# Tuning a minibinder against a PaREP1 family protein

The target is a PaREP1 family protein from Sulfolobaceae.

Target sequence: MSLSLQPSGMKTLTEIEFADFYFDKAEKEEDLREKAEMLYEVVNLGLKALAEYFGFEEGSRSEIALRLSDILGEWVEDAWNLALSLHYYIYVEGIVDEEYINEAEKRVEEFIKNVKEAIYD

Starting minibinder: MSEEKREALAALDEVEEPLREVQFRIMSELEKGEESGEGSVDTEGLAAALFINDQLKEAVRSLKKAVKNA

Here is the predicted structure of the unmutated complex.
Amino acid sequence: MSLSLQPSGMKTLTEIEFADFYFDKAEKEEDLREKAEMLYEVVNLGLKALAEYFGFEEGSRSEIALRLSDILGEWVEDAWNLALSLHYYIYVEGIVDEEYINEAEKRVEEFIKNVKEAIYD
Amino acid sequence: MSEEKREALAALDEVEEPLREVQFRIMSELEKGEESGEGSVDTEGLAAALFINDQLKEAVRSLKKAVKNA
Repeated sequence: MSLSLQPSGMKTLTEIEFADFYFDKAEKEEDLREKAEMLYEVVNLGLKALAEYFGFEEGSRSEIALRLSDILGEWVEDAWNLALSLHYYIYVEGIVDEEYINEAEKRVEEFIKNVKEAIYD
Repeated sequence: MSEEKREALAALDEVEEPLREVQFRIMSELEKGEESGEGSVDTEGLAAALFINDQLKEAVRSLKKAVKNA
């Protein structure tokens, strides 16, 4: 039987599930430009989950990431910086750097792990 | 840990702090353009700067790891 979820808790859990889903898609994506955008979306979802869980939902996403970093560690703001680099530099501007994207995949995987530890721990 | 390692790591912390500030300012400028819906901000230049800044931060962190593990 499915458990009744709190409004904020349900959104957080759903965002983490979507982050896992998009990461799995990114791992299989052969188009590096599209892969970068999928990795960006994973981080975006994880940041939203953290923001909702810790109650830091006001301000720009960069301001939210900075405040979360003060509590959780710089890995939050580092992930958001990476996400914006993937989105603007690689996806929007089309400057595909395979080595950077491969390292980004590892960094995003670690980010998802850290998000889960921060929320489920 | 040796005094030289400790001093090197402290110096690297001093390098990271400005890079964190630059990161925040560039990210904020990019988001300002996105939120207003204006595309007149030099997005290409800011994106390149953000990419370079991210690589610098990662390089400094790699150097810190190398110093710690030595």

Every structure and every verdict on binding here comes from computation, not experiment.

## Trial 1: A47Q

A47Q, in the binder's second helix, ranks worse than the starting design, our first incumbent. Ala47 nestles against the target's Tyr88 and Tyr89. The variant cannot be placed reliably on the target, but a plausible reading is that glutamine is too large for the space beside these rings.

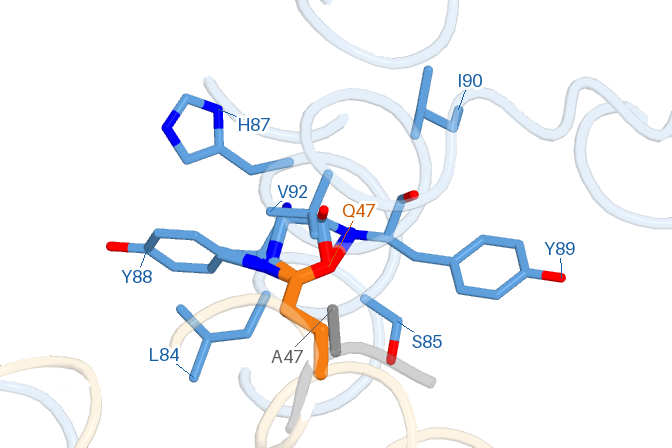
A47Q near target Tyr88 and Tyr89, with the old side chain gray, the new one orange and target residues blue. Throughout, dashed lines are the polar contacts of just the one model drawn; the text goes by what most predictions agree on, which may be fewer bonds.

## Trial 2: E31F+K57I

E31F+K57I is predicted to be deleterious. Glu31, in helix 1, hydrogen bonds to the target's Ser60, Ser62 and Trp80, while Lys57, in helix 2, forms a salt bridge with target Asp78. The new arrangement is uncertain, though neither hydrophobic replacement could supply those polar bonds.

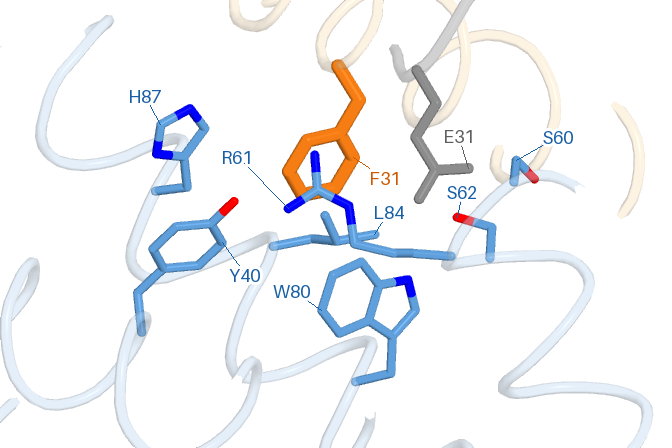
E31F beside target Ser60, Arg61, Ser62 and Trp80.

## Trial 3: E31W+D54Q

With E31W+D54Q, the modelled interaction gets weaker. Tryptophan removes the hydrogen-bonding carboxylate of Glu31. Glutamine neutralizes Asp54 in helix 2, which bonds to the target's Tyr100 and pairs with its Arg107. Either loss could matter, and no trustworthy structure emerges to help.

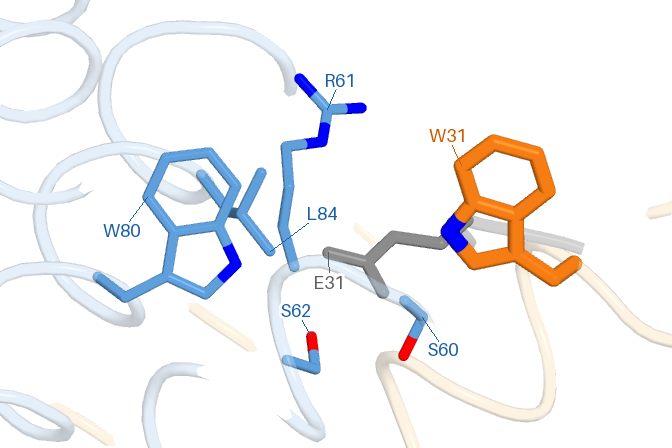
E31W laid onto the incumbent's pose, near target Ser60, Ser62 and Trp80.

## Trial 4: Q23K+L30N+E34D

The helix 1 combination Q23K+L30N+E34D is predicted to bind worse. In the incumbent, Gln23 rests on target Asn81, Leu30 leans on target Tyr88, and Glu34 reaches the target's Arg61 and Tyr88. Aspartate may fall short of those partners, and asparagine offers a ring less nonpolar surface, but the variant's contacts are unresolved.

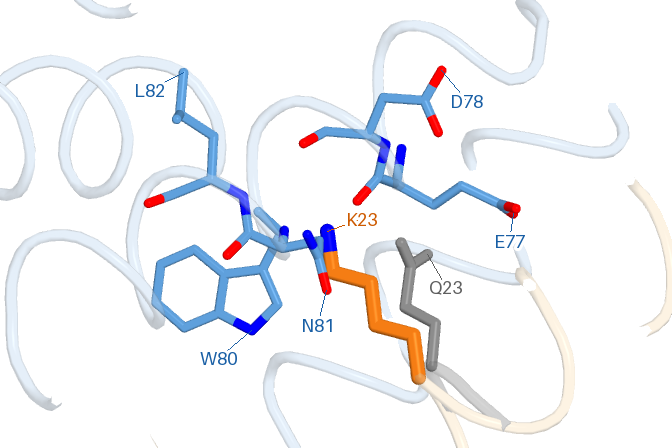
Q23K overlaid on the incumbent's pose, near target Glu77, Asp78 and Asn81.

## Trial 5: Q23F+F51H+R61F

Q23F+F51H+R61F is inferior by the score. It introduces a bulky ring where Gln23 meets target Asn81, makes the helix 2 contact with target Tyr89 and Tyr100 more polar, and removes binder Arg61's salt bridges to target Glu74 and Asp78. With no dependable model of the complex, the cause stays open.

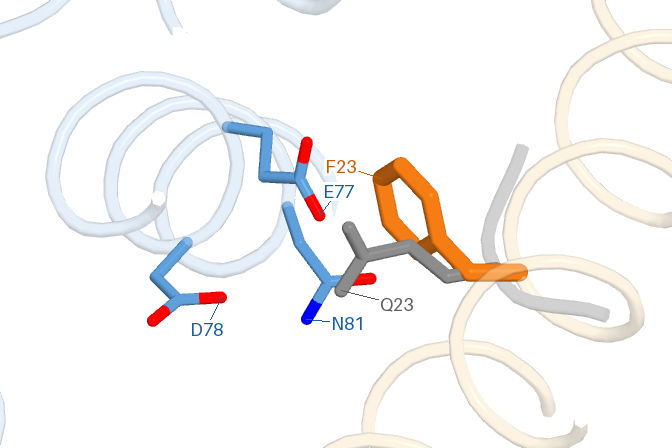
Q23F superimposed on the incumbent's pose, beside target Glu77, Asp78 and Asn81.

## Trial 6: R20E+A47E

R20E+A47E ranks worse. Arg20, in helix 1, pairs with the target's Asp70 and Glu77, so reversing its charge probably turns attraction into repulsion. Glutamate at binder position 47 may also crowd the target's tyrosines. Both ideas rest on the old contacts, since the variant's placement is unclear.

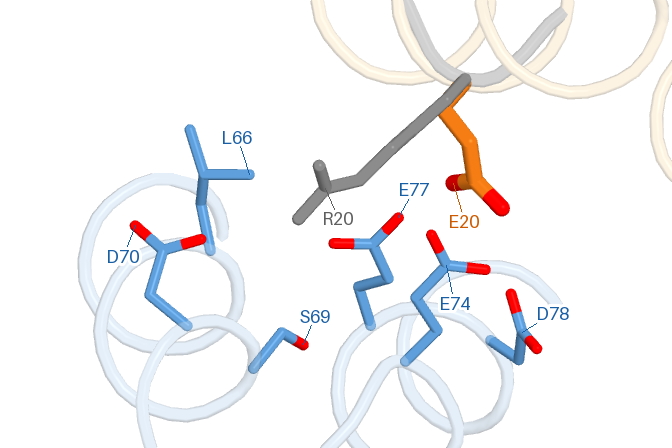
R20E laid onto the incumbent's pose, near target Asp70, Glu74 and Glu77.

## Trial 7: R20K+E31M+A47N

The modelled interaction weakens with R20K+E31M+A47N, and no convincing binding geometry appears. Lysine preserves the charge of Arg20, but methionine cannot reproduce Glu31's hydrogen bonds around target Ser62, and asparagine enlarges the small residue facing target Tyr88 and Tyr89. The starting design remains the incumbent.

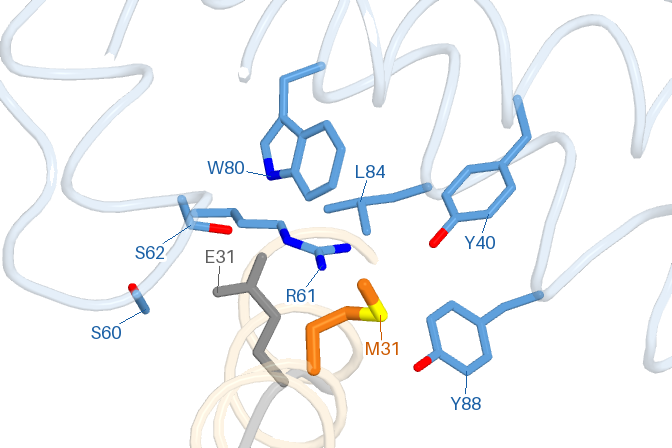
E31M among target Ser60, Arg61, Ser62 and Trp80.

## Trial 8: R61H

R61H, in helix 2, is predicted to be beneficial and is carried forward. The binder's Arg61 forms salt bridges with target Glu74 and Asp78, which histidine only grazes. Elsewhere, Leu50 gains contact with target Ser85, and Arg20 loses its bridge to target Asp70. These contacts do not readily explain the gain, a reminder that a salt bridge is not automatically an asset.

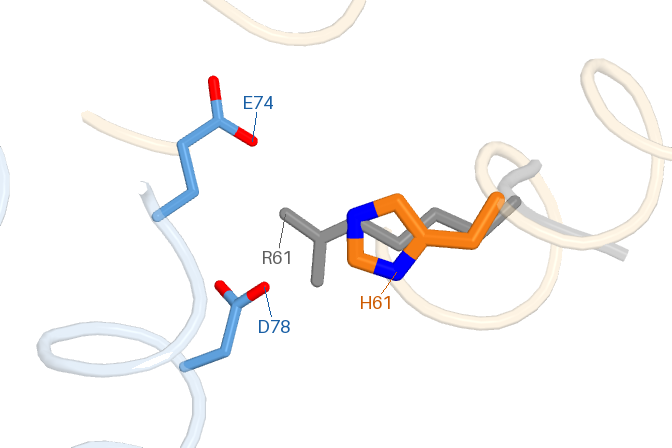
R61H opposite target Glu74 and Asp78.

## Trial 9: Q23L+L50F

Q23L+L50F is predicted to bind worse than the new incumbent. Gln23 hydrogen bonds to the backbone of target Glu77 and touches Asn81, whereas leucine turns to target Leu84. In helix 2, Phe50 keeps target Leu84 but trades Asn81 and Ser85 for Tyr88. The added hydrophobic contact may not repay leaving those polar partners.

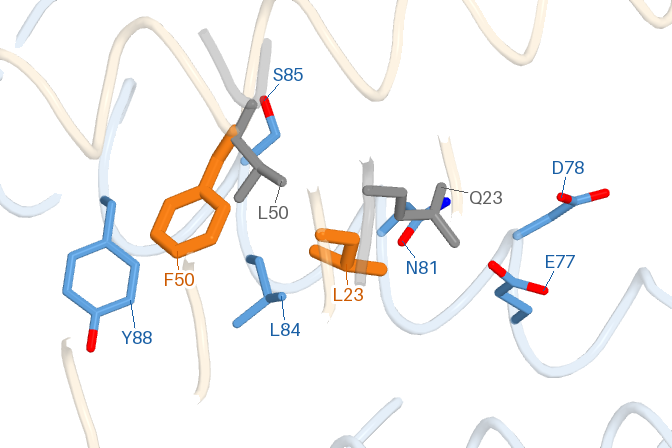
L50F and Q23L with target Glu77, Asn81, Leu84 and Tyr88.

## Trial 10: E44A+E58M

E44A+E58M ranks better, and both helix 2 mutations join the incumbent. Glu44 sits close to the target's Glu93, so alanine, which hardly reaches it, probably relieves repulsion. Met58 gives up a salt bridge to target Arg107 but still lies against it, as suits a flexible nonpolar chain beside arginine's long stem. Neither mutation can take the credit alone.

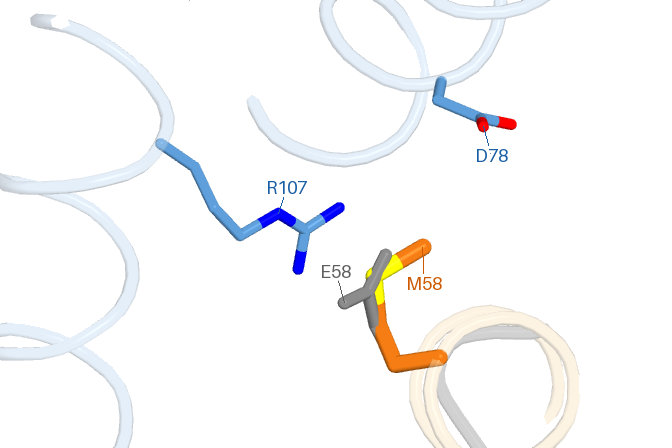
E58M beside target Asp78 and Arg107.

## Trial 11: A47L+F51Q

With A47L+F51Q, the modelled interaction gets much weaker. Leu47 keeps target Tyr88 but exchanges Tyr89 for Ser85. Gln51 makes no lasting contact where phenylalanine lies against target Tyr89 and Tyr100, and Asp54 loses its hydrogen bond to Tyr100. Together, the mutations seem to loosen helix 2 from this aromatic patch.

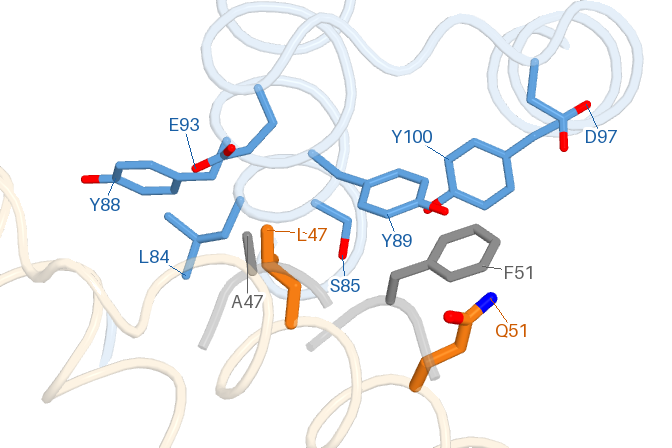
A47L and F51Q near target Ser85, Tyr88, Tyr89 and Tyr100.

## Trial 12: M27L+A48E+D54E

M27L+A48E+D54E ranks far worse. Met27, in helix 1, fits among the target's Ser62, Trp80, Asn81 and Leu84, where branched leucine may sit poorly. The other mutations add charge near target Tyr89 and lengthen the acid that bonds to target Asn81, Tyr100 and Arg107. The resulting structure is too uncertain to interpret.

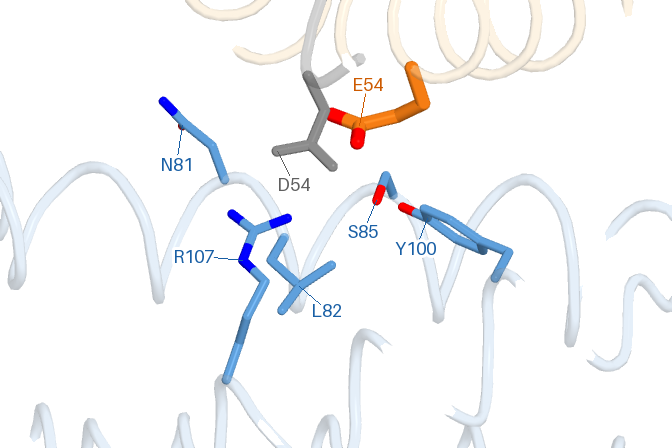
D54E near target Asn81, Tyr100 and Arg107.

## Trial 13: M58E+H61R

M58E+H61R, which restores two starting residues, is predicted to be strongly deleterious. Glu58 regains its salt bridge with target Arg107, and binder Arg61 replaces histidine's hydrogen bond to target Asp78 with bridges to Glu74 and Asp78. The contacts alone do not account for the drop. Perhaps these charges cost more to pull out of water than their pairing returns.

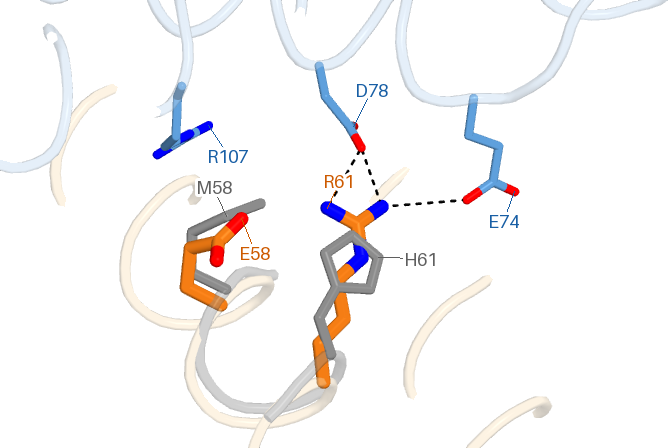
H61R and M58E with target Glu74, Asp78 and Arg107.

## Trial 14: F24L

F24L is predicted to be neutral, so the incumbent keeps phenylalanine. In helix 1, Phe24 spans the target's Ser62, Glu63 and Leu66, while leucine retains only Leu66. That hydrophobic contact may be the useful part, although a new bridge from Lys57 to target Glu77 could be compensating.

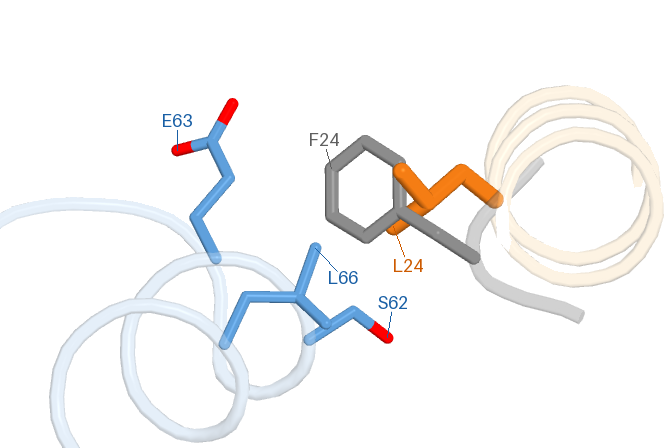
F24L against target Ser62, Glu63 and Leu66.

## Trial 15: Q55S

Q55S ranks about the same and is not adopted. Gln55, in helix 2, rests on target Tyr100, which the shorter serine scarcely reaches. This particular contact appears to contribute little.

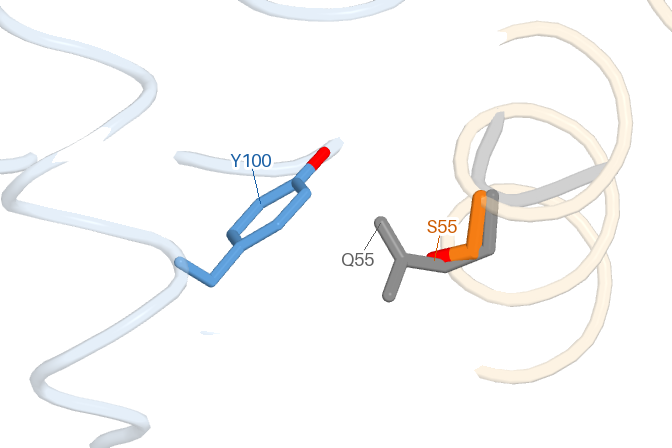
Q55S beside target Tyr100.

## Trial 16: F51K+Q55E+K68R

F51K+Q55E+K68R, all in helix 2, is superior by the score and becomes the incumbent. Like phenylalanine, Lys51 lies against target Tyr89 and Tyr100, but it adds a salt bridge to Asp97. A hydrocarbon stem with a charged tip suits this mixed surface and may explain the gain. Glu55 still touches target Tyr100, though it approaches the like-charged Asp97, and Arg68 has no persistent target contact.

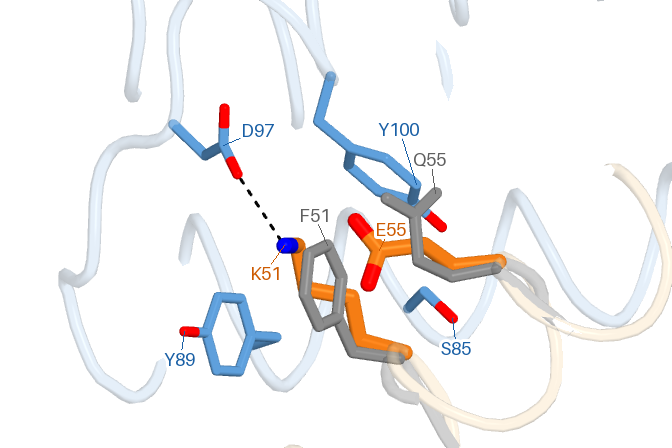
F51K and Q55E near target Tyr89, Asp97 and Tyr100.

## Trial 17: E16Q+L30A

E16Q+L30A is predicted to bind better, and both helix 1 mutations are kept. Gln16 removes a negative charge near target Glu74. Ala30 preserves leucine's contact with target Tyr88, hydrogen bonds to it through the binder's backbone, and also meets target Leu84. Less repulsion, a closer fit or both may outweigh the hydrogen bonds lost from Glu31 to target Ser60 and from Glu34 to target Tyr88.

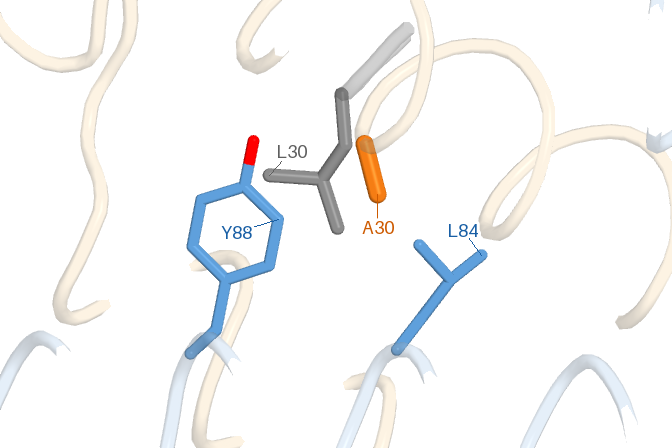
L30A against target Leu84 and Tyr88.

## Trial 18: M27E+T43S

M27E+T43S is far inferior by the score. Glu27 hydrogen bonds to target Ser62 and touches Leu84, but lacks methionine's contact with Trp80 and Asn81. In helix 2, Ser43 retains threonine's hydrogen bond to target Glu93 while letting go of Tyr88 and Val92. Lost packing and a charge in a partly nonpolar site are plausible causes.

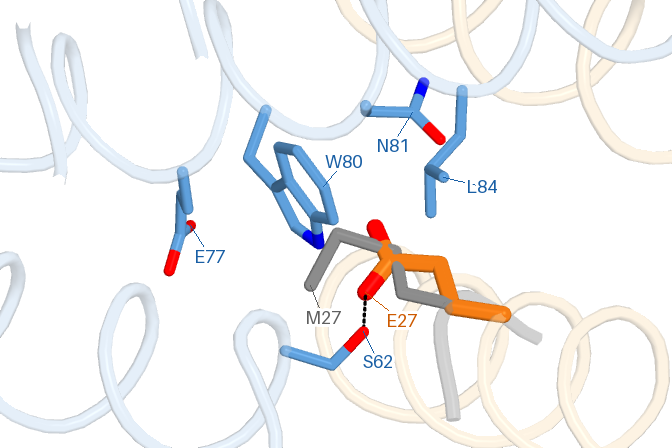
M27E among target Ser62, Trp80, Asn81 and Leu84.

## The final design

The best design comes from trial 17. It carries E16Q+L30A+E44A+F51K+Q55E+E58M+R61H+K68R and ranks far better than the start, with a confidently predicted interface.

Final sequence: MSEEKREALAALDEVQEPLREVQFRIMSEAEKGEESGEGSVDTAGLAAALKINDELKMAVHSLKKAVRNA

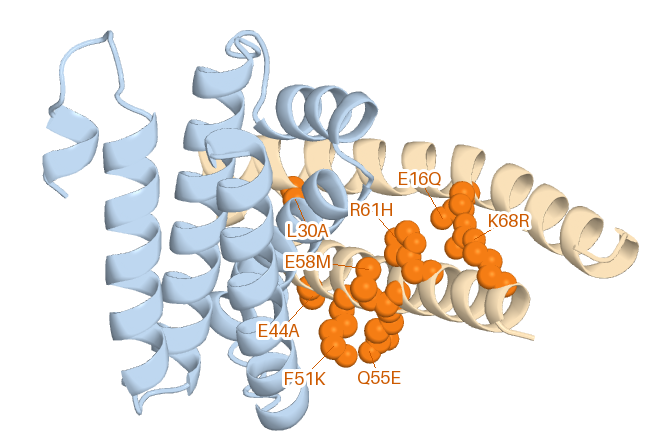
The final complex, with the target pale blue, the binder pale orange and side chains that differ from the start as orange spheres.

## What this target wants from a binder

At the centre, the predictions favor nonpolar side chains of well-matched size: flexible Met27 against target Trp80 and Leu84, Leu50 against Leu84 and Ser85, and small Ala30 and Ala47 beside Tyr88. Either phenylalanine or leucine serves at binder position 24, facing target Leu66.

Around that core, they favor complementary charge. Arg20 and Lys57 face the target's acidic patch of Asp70, Glu74, Glu77 and Asp78, where Gln23 and His61 add hydrogen bonds. Glu31 and Glu34 meet target Arg61, Asp54 meets target Arg107, and Lys51 reaches across the tyrosines to target Asp97. Neutral residues at positions 16 and 44 avoid like charges on target Glu74 and Glu93.

The predictions disfavor enlarging Ala47, as well as combinations that replace Met27, remove the acid at position 31 or reverse the charge of Arg20, though most of these lessons come from grouped mutations. They also argue against adding salt bridges for their own sake: Met58 with His61 ranks far better than the glutamate and arginine that form them.